Minibinder design against a DUF3908 family protein

The target is a DUF3908 family protein from the Bacillus cereus group, and the sequence used here may be one domain of it.

Target sequence: MKTVEINDFLTVNDSINQAMRKERESEIKKVLMSVGKFHDYNSDCIVFYPQNLYNGNEPYKLYFFFKNELIIGESVDVEDSEVFAEVTRLNYKNINKIKLSRVYSSNFDNANAIEIVFNDGEIIKLDSLKDSSPVKVNSFINKIERIYTML

The site combines a helical, positively charged patch with neighbouring loops that expose hydrophobic side chains and backbone groups. A helical minibinder of 93 residues meets it with its first two helices.

Starting binder sequence: MSREERERLKRERLEEMLEYFKKELEEILEYLVRKAETEDVREVLEKFIRLLNSVFNDFIQEARSYGIYSEEIEEELRRFMERKIREFLRRVR

A model of the two together, with the target as the first chain:
Amino acid sequence: MKTVEINDFLTVNDSINQAMRKERESEIKKVLMSVGKFHDYNSDCIVFYPQNLYNGNEPYKLYFFFKNELIIGESVDVEDSEVFAEVTRLNYKNINKIKLSRVYSSNFDNANAIEIVFNDGEIIKLDSLKDSSPVKVNSFINKIERIYTML
Amino acid sequence: MSREERERLKRERLEEMLEYFKKELEEILEYLVRKAETEDVREVLEKFIRLLNSVFNDFIQEARSYGIYSEEIEEELRRFMERKIREFLRRVR
Repeated sequence: MKTVEINDFLTVNDSINQAMRKERESEIKKVLMSVGKFHDYNSDCIVFYPQNLYNGNEPYKLYFFFKNELIIGESVDVEDSEVFAEVTRLNYKNINKIKLSRVYSSNFDNANAIEIVFNDGEIIKLDSLKDSSPVKVNSFINKIERIYTML
Repeated sequence: MSREERERLKRERLEEMLEYFKKELEEILEYLVRKAETEDVREVLEKFIRLLNSVFNDFIQEARSYGIYSEEIEEELRRFMERKIREFLRRVR
């Protein structure tokens, strides 16, 4: 049976388009290039999550959930002249706890959030309301549900 | 939650989404007017319409999921988009 690709949302391409609209194309391309040098996110990434693209002005932080590890690409604002990227690898076997919050809450109260705590104390927090523009909250909710389900 | 509280929250959510939509379209307009200074105006206009439609579709999809969609709101958004397109054309000739 041929697999029909389900249209995805909040994709890497969507993130490029969003960054272009905000005149931050070089920032996202630097992060994607840095991650892509070592990790084939186009074929191997199971869930992609864009943080700081749709809300706020913070440096971009891109989460790539692979089969066995999380790769985080984030921009680092070094002076006013050049953007650099940092790439972090976090192996799922080192996850201590995963907490999914606000499950089944109404969209009008709050949206879901996930907290991933690693053995060394590293904490990853993704929040569908805080990370979203006003018009993408349901998309971020679904992304967080997919992340929780795959881990 | 009471029926009255739920209706109040729906109105607040819609107002937030409308404010976002209008602000975003204004930002896209300013960005692309600047691009039209150095790029082919026809190509920039096509990009403008594509970006406006993208934001519009996001709004409609989100509004339906919250149960706050209405034809009146959709018409308001379309009129706002039309005004922004006319403004673009006036500013870039």

At the start, binder helix 1 runs from target F108, past P134 and V135, to the charged stretch R21, K22 and E23. Helix 2 touches target R21, the segment from V135 to N138, and the loop carrying N107 and F108.

Nothing here was measured: the structures are predictions, and every binding outcome is inferred from them. Each mutant is built on and compared with the reference, the best design up to that point. Substitutions are always in the binder.

Mutant 1. L51→R, in helix 2, makes predicted affinity fall. Both leucine and arginine pack against target R21, but the new side chain brings a positive charge up to another positive charge, a likely source of the penalty. Farther away, binder R13 loses touch with target F108, and binder M17 with target P134. The starting design remains the reference.

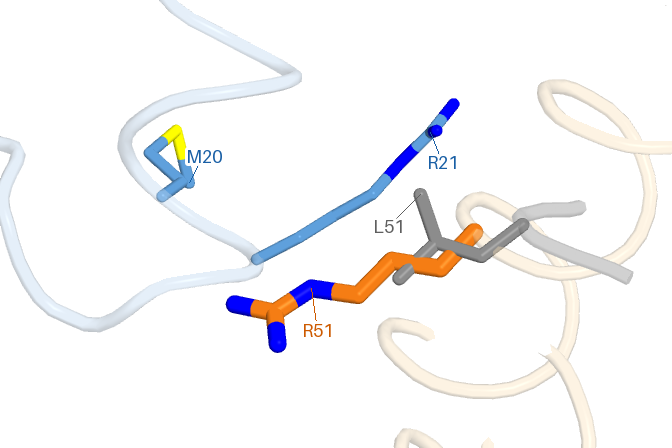
L51→R beside target M20 and R21, with the old side chain in gray, the new one in orange and target residues in blue. In every panel, a dashed line is a polar contact in that particular model; the text counts only contacts that most of the models share.

Mutant 2. With E24→I and I28→V in helix 1, predicted affinity falls sharply. Binder E24 forms salt bridges with target R21 and K22, while I28 only grazes R21. Neither replacement keeps a lasting contact, and the bridge from binder E27 to K22 disappears too, as does the contact of binder M17 with target P134. Lost charge pairing is the probable cause, though the two substitutions are not separated. Neither is kept.

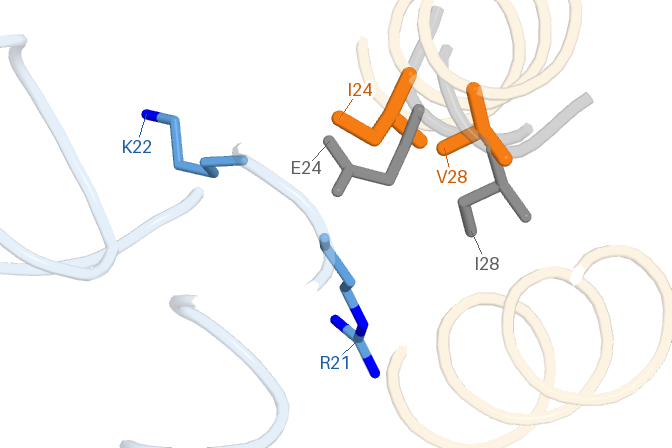
E24→I and I28→V, shown with target R21 and K22.

Mutant 3. E62→I and S65→L, both in helix 2, produce a large fall in predicted affinity. In the reference, binder E62 lies along target V135 to N138 and hydrogen-bonds to the backbone of V137 and N138, while S65 hydrogen-bonds to N138. Isoleucine and leucine side chains can make none of these bonds. The mutant cannot be placed on the target with confidence, so its contacts are unknown, and it is dropped.

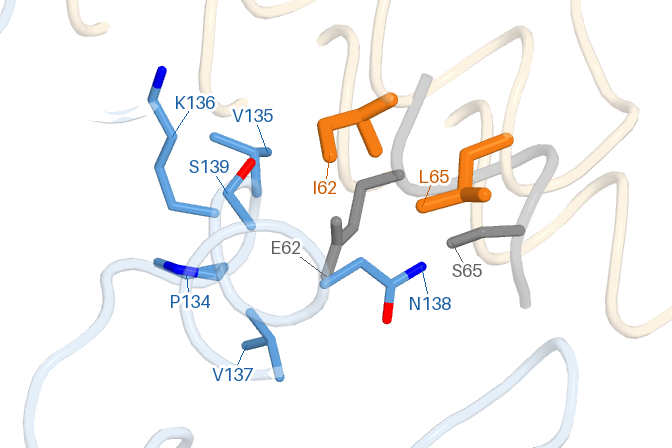
E62→I and S65→L, shown with the target segment from P134 to S139.

Mutant 4. Predicted affinity rises with S65→A and Y66→F in helix 2. Alanine gives up the serine's hydrogen bond to target N138 but still rests against that residue. Phenylalanine keeps the tyrosine's contacts with target N107 and F108 and also reaches V137 and N138. The ring may settle more easily without a hydroxyl, and alanine generally stabilizes helices, but either substitution could be responsible. Both are carried forward in the new reference.

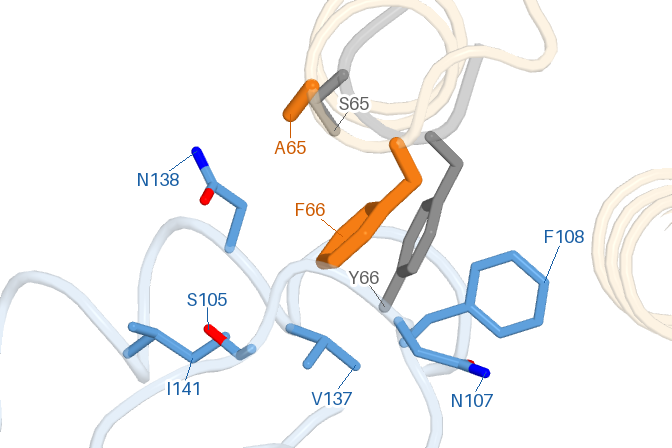
S65→A and Y66→F among target N107, F108, V137, N138 and I141.

Mutant 5. For E24→Y in helix 1, the fall in predicted affinity is large. Tyrosine packs on target R21 but cannot replace the glutamate's salt bridges to R21 and K22. A contact gained between binder D58 and target K136 does not make up the difference. As a single substitution, this points more directly than mutant 2 to a need for negative charge at position 24. E24 stays.

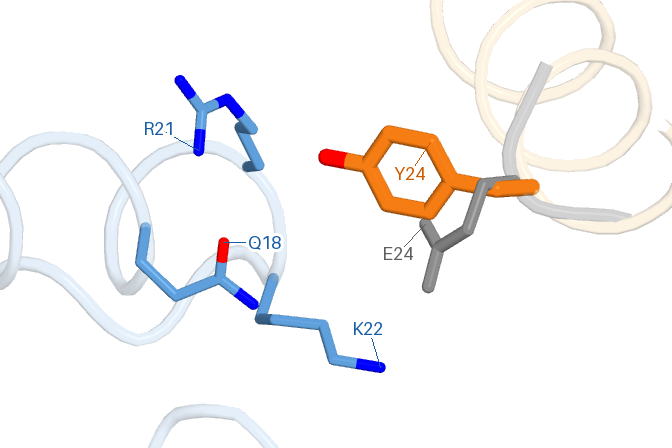
E24→Y near target Q18, R21 and K22.

Mutant 6. L51→F in helix 2 gives a rise in predicted affinity. The partner is still target R21, and binder Y31 loses a contact with that residue, so the gain does not come from touching more of the target's residues. An aromatic face can lie against arginine's aliphatic stem and interact favorably with its positive charge. That would fit phenylalanine ranking above leucine here, and arginine below it. This mutant becomes the reference.

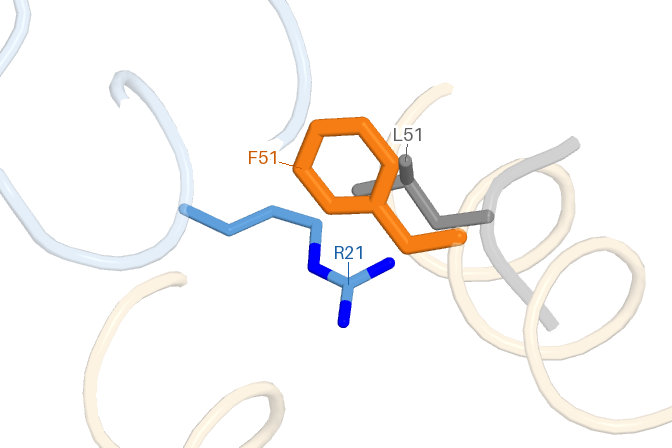
L51→F beside target R21.

Mutant 7. After E62→D in helix 2, predicted affinity falls. Aspartate keeps the charge and the hydrogen bonds to the backbone of target V137 and N138, and adds one to the K136 backbone. Binder Y31 also gains a hydrogen bond to the backbone of target M20. However, the shorter side chain packs only on V135 and K136, no longer on V137. Glutamate's reach seems to matter more than the extra bonds, and E62 is retained.

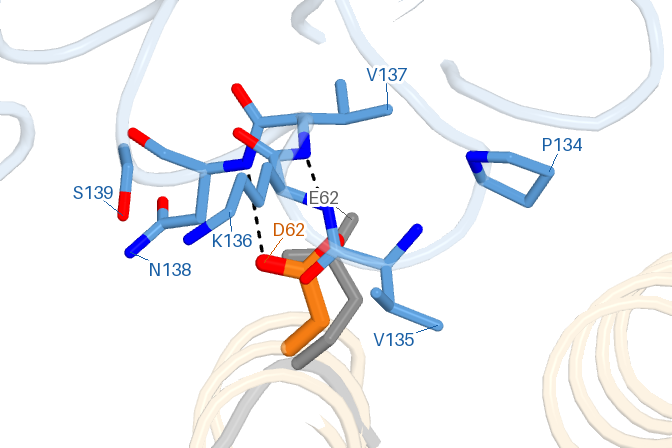
E62→D along target residues P134 to S139.

Mutant 8. When K47→M and R50→F are made together in helix 2, predicted affinity rises. Position 47 has no persistent target contact before or after. Position 50 has none as arginine, but as phenylalanine it packs on target N17, and neighbouring binder F51 now reaches target M20. The wider packing is a plausible explanation, as is the removal of positive charge near a basic patch. Neither substitution is tested alone, and both enter the reference.

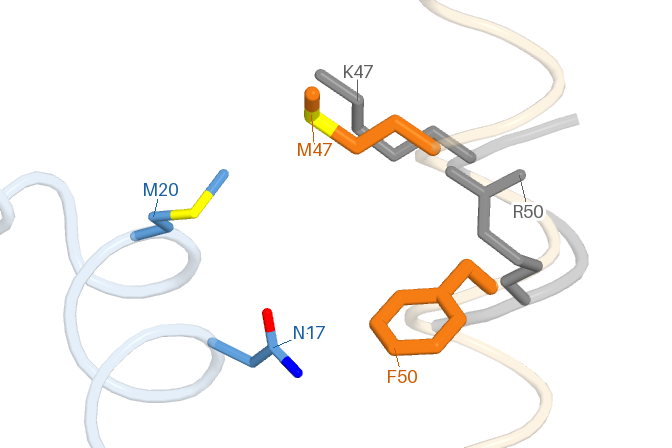
K47→M and R50→F, shown with target N17 and M20.

Mutant 9. E62→S in helix 2 leads to a fall in predicted affinity. Serine touches only target V135, losing the glutamate's packing on K136 and V137 and its hydrogen bonds to the target backbone. Binder F66 also comes away from target N138, although binder M17 regains target P134. Like aspartate, serine appears too short to do the whole job. The reference is unchanged.

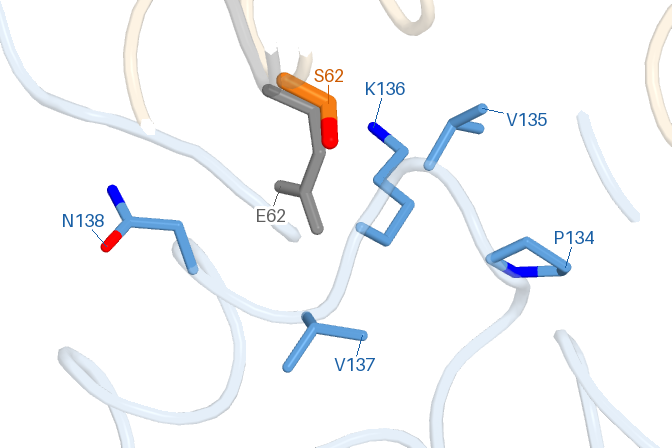
E62→S along target residues P134 to N138.

Mutant 10. Y31→L in helix 1 and V55→L in helix 2 leave predicted affinity about level. L31 keeps the tyrosine's contact with target E23 and adds R21, while position 55 only brushes R21 with either side chain. Binder M1 picks up target N107, but binder F51 loses target M20. These shifts may offset one another or simply matter little. The pair is not adopted.

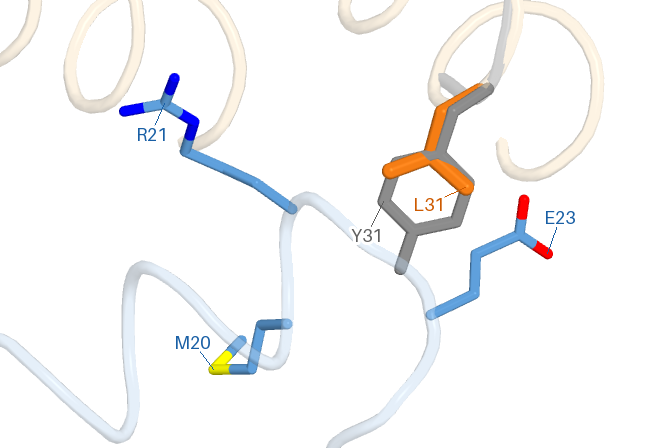
Y31→L near target M20, R21 and E23.

Mutant 11. Predicted affinity holds steady with Y31→L in helix 1 and R79→E in helix 3. Leucine again packs on target R21 as well as E23. Position 79 makes no stable target contact with either charge, which may explain why the reversal is tolerated. The reference keeps Y31 and R79.

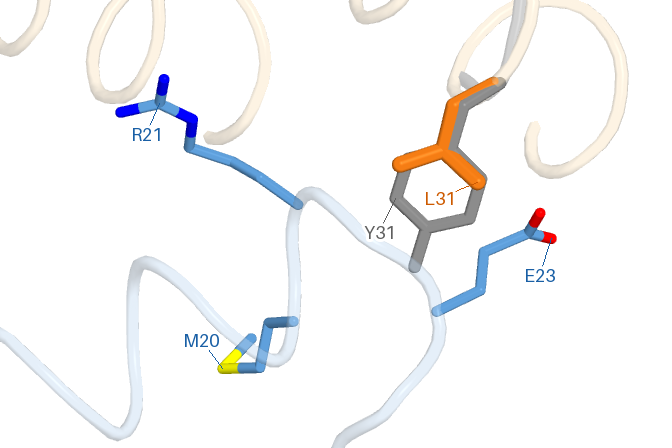
Y31→L, shown with target M20, R21 and E23.

Mutant 12. S54→E in helix 2 makes no clear difference to predicted affinity. Serine hardly reaches target R21, whereas glutamate forms a salt bridge with it and a hydrogen bond to target N17. Binder M1 also gains a contact with target N107. The new carboxylate sits close to target D14, however, and that repulsion may cancel the benefit. S54 stays.

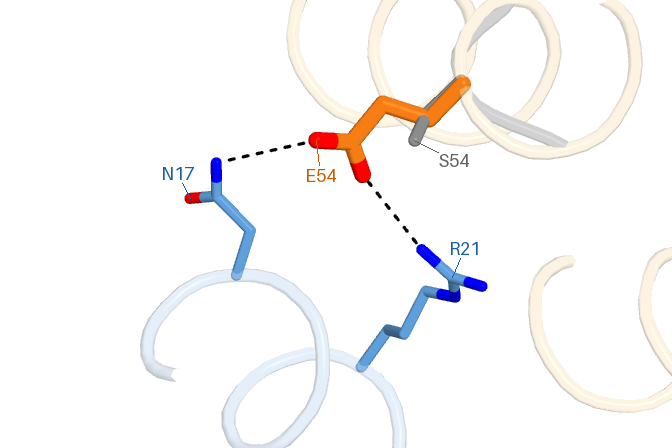
S54→E near target N17 and R21.

Mutant 13. With Y31→L in helix 1 and R93→G at the C terminus, predicted affinity is essentially unchanged. L31 touches target R21 and E23 as before, and residue 93 has no lasting target contact in either form. The same result with three different partner substitutions suggests that leucine and tyrosine serve about equally at position 31. Neither substitution is carried forward.

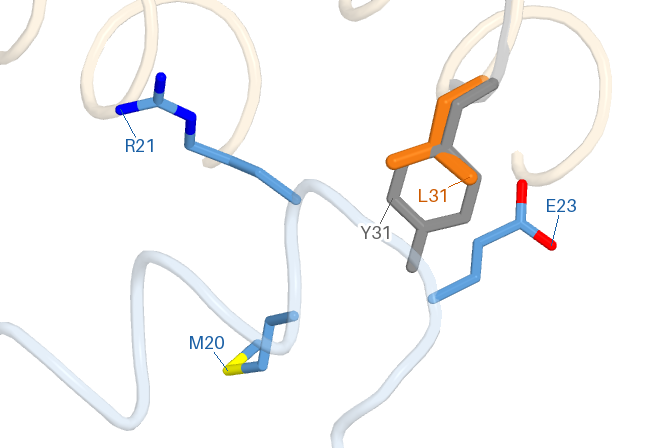
Y31→L alongside target M20, R21 and E23.

Mutant 14. Y20→F in helix 1 and F59→L in helix 2 cause predicted affinity to fall. Position 20 still packs on target S133, P134 and V135, and position 59 on V135, so the contacts do not explain the result. The missing hydroxyl or the smaller side chain at 59 could be responsible. The reference stands.

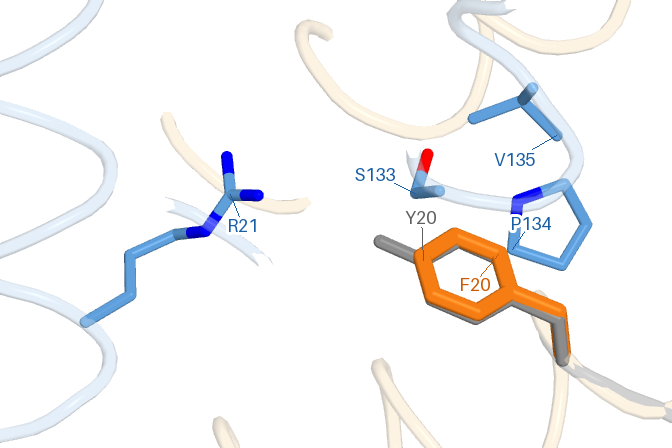
Y20→F, shown with target R21, S133, P134 and V135.

Mutant 15. Combining Y20→F and E24→D in helix 1, predicted affinity falls. F20 keeps the tyrosine's partners. D24 retains the salt bridge to target R21 but loses the glutamate's packing on it and the bridge to K22, and binder F59 parts from target V135. Shorter reach at position 24 is a likely factor, but Y20→F, shared with mutant 14, may contribute too. Both substitutions are discarded.

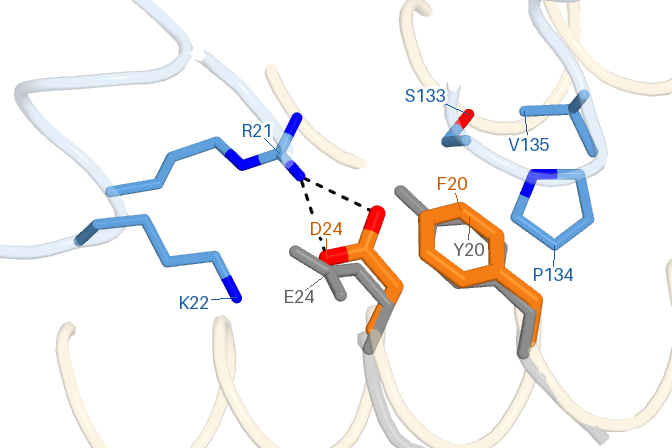
Y20→F and E24→D with target R21, K22, S133, P134 and V135.

The best design overall is mutant 8, which carries K47→M, R50→F, L51→F, S65→A and Y66→F. Its predicted affinity is far above that of the starting design, and its interface is modelled with confidence.

Final binder sequence: MSREERERLKRERLEEMLEYFKKELEEILEYLVRKAETEDVREVLEMFIFFLNSVFNDFIQEARAFGIYSEEIEEELRRFMERKIREFLRRVR

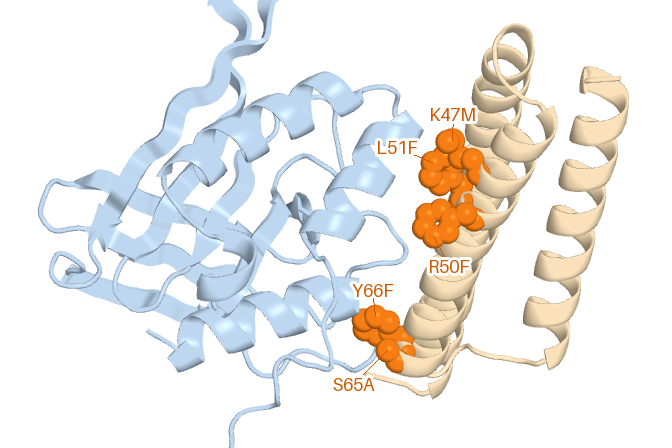
The whole final complex, with the target in pale blue, the binder in pale orange and the side chains that differ from the start as orange spheres.

Against this target, the predictions favor two glutamates on the binder. E24 pairs with target R21 and K22, and E62 lies along V135 to V137 while hydrogen-bonding to the backbone of V137 and N138. Both seem to need their full length as well as their carboxylate, since every mutant that replaces either one loses predicted affinity. Binder E27, R34 and D58 supply further salt bridges, to target K22, E23 and K136 respectively, but are not varied here.

Around these, the predictions favor aromatic packing. The clearest case is binder F51 against target M20 and R21. F50 against target N17 and F66 against target N107 and N138 are each supported as part of a pair, with M47 and the small A65 respectively. Binder Y20 and F59, which cover the target's S133 to V135 loop, are best left in place, while position 31 appears to accept tyrosine or leucine.

The predictions disfavor positive charge at position 51 and short or hydrophobic side chains at 24 and 62. They also show no clear gain from an extra acid at 54, where the salt bridge to target R21 comes with a close approach to target D14.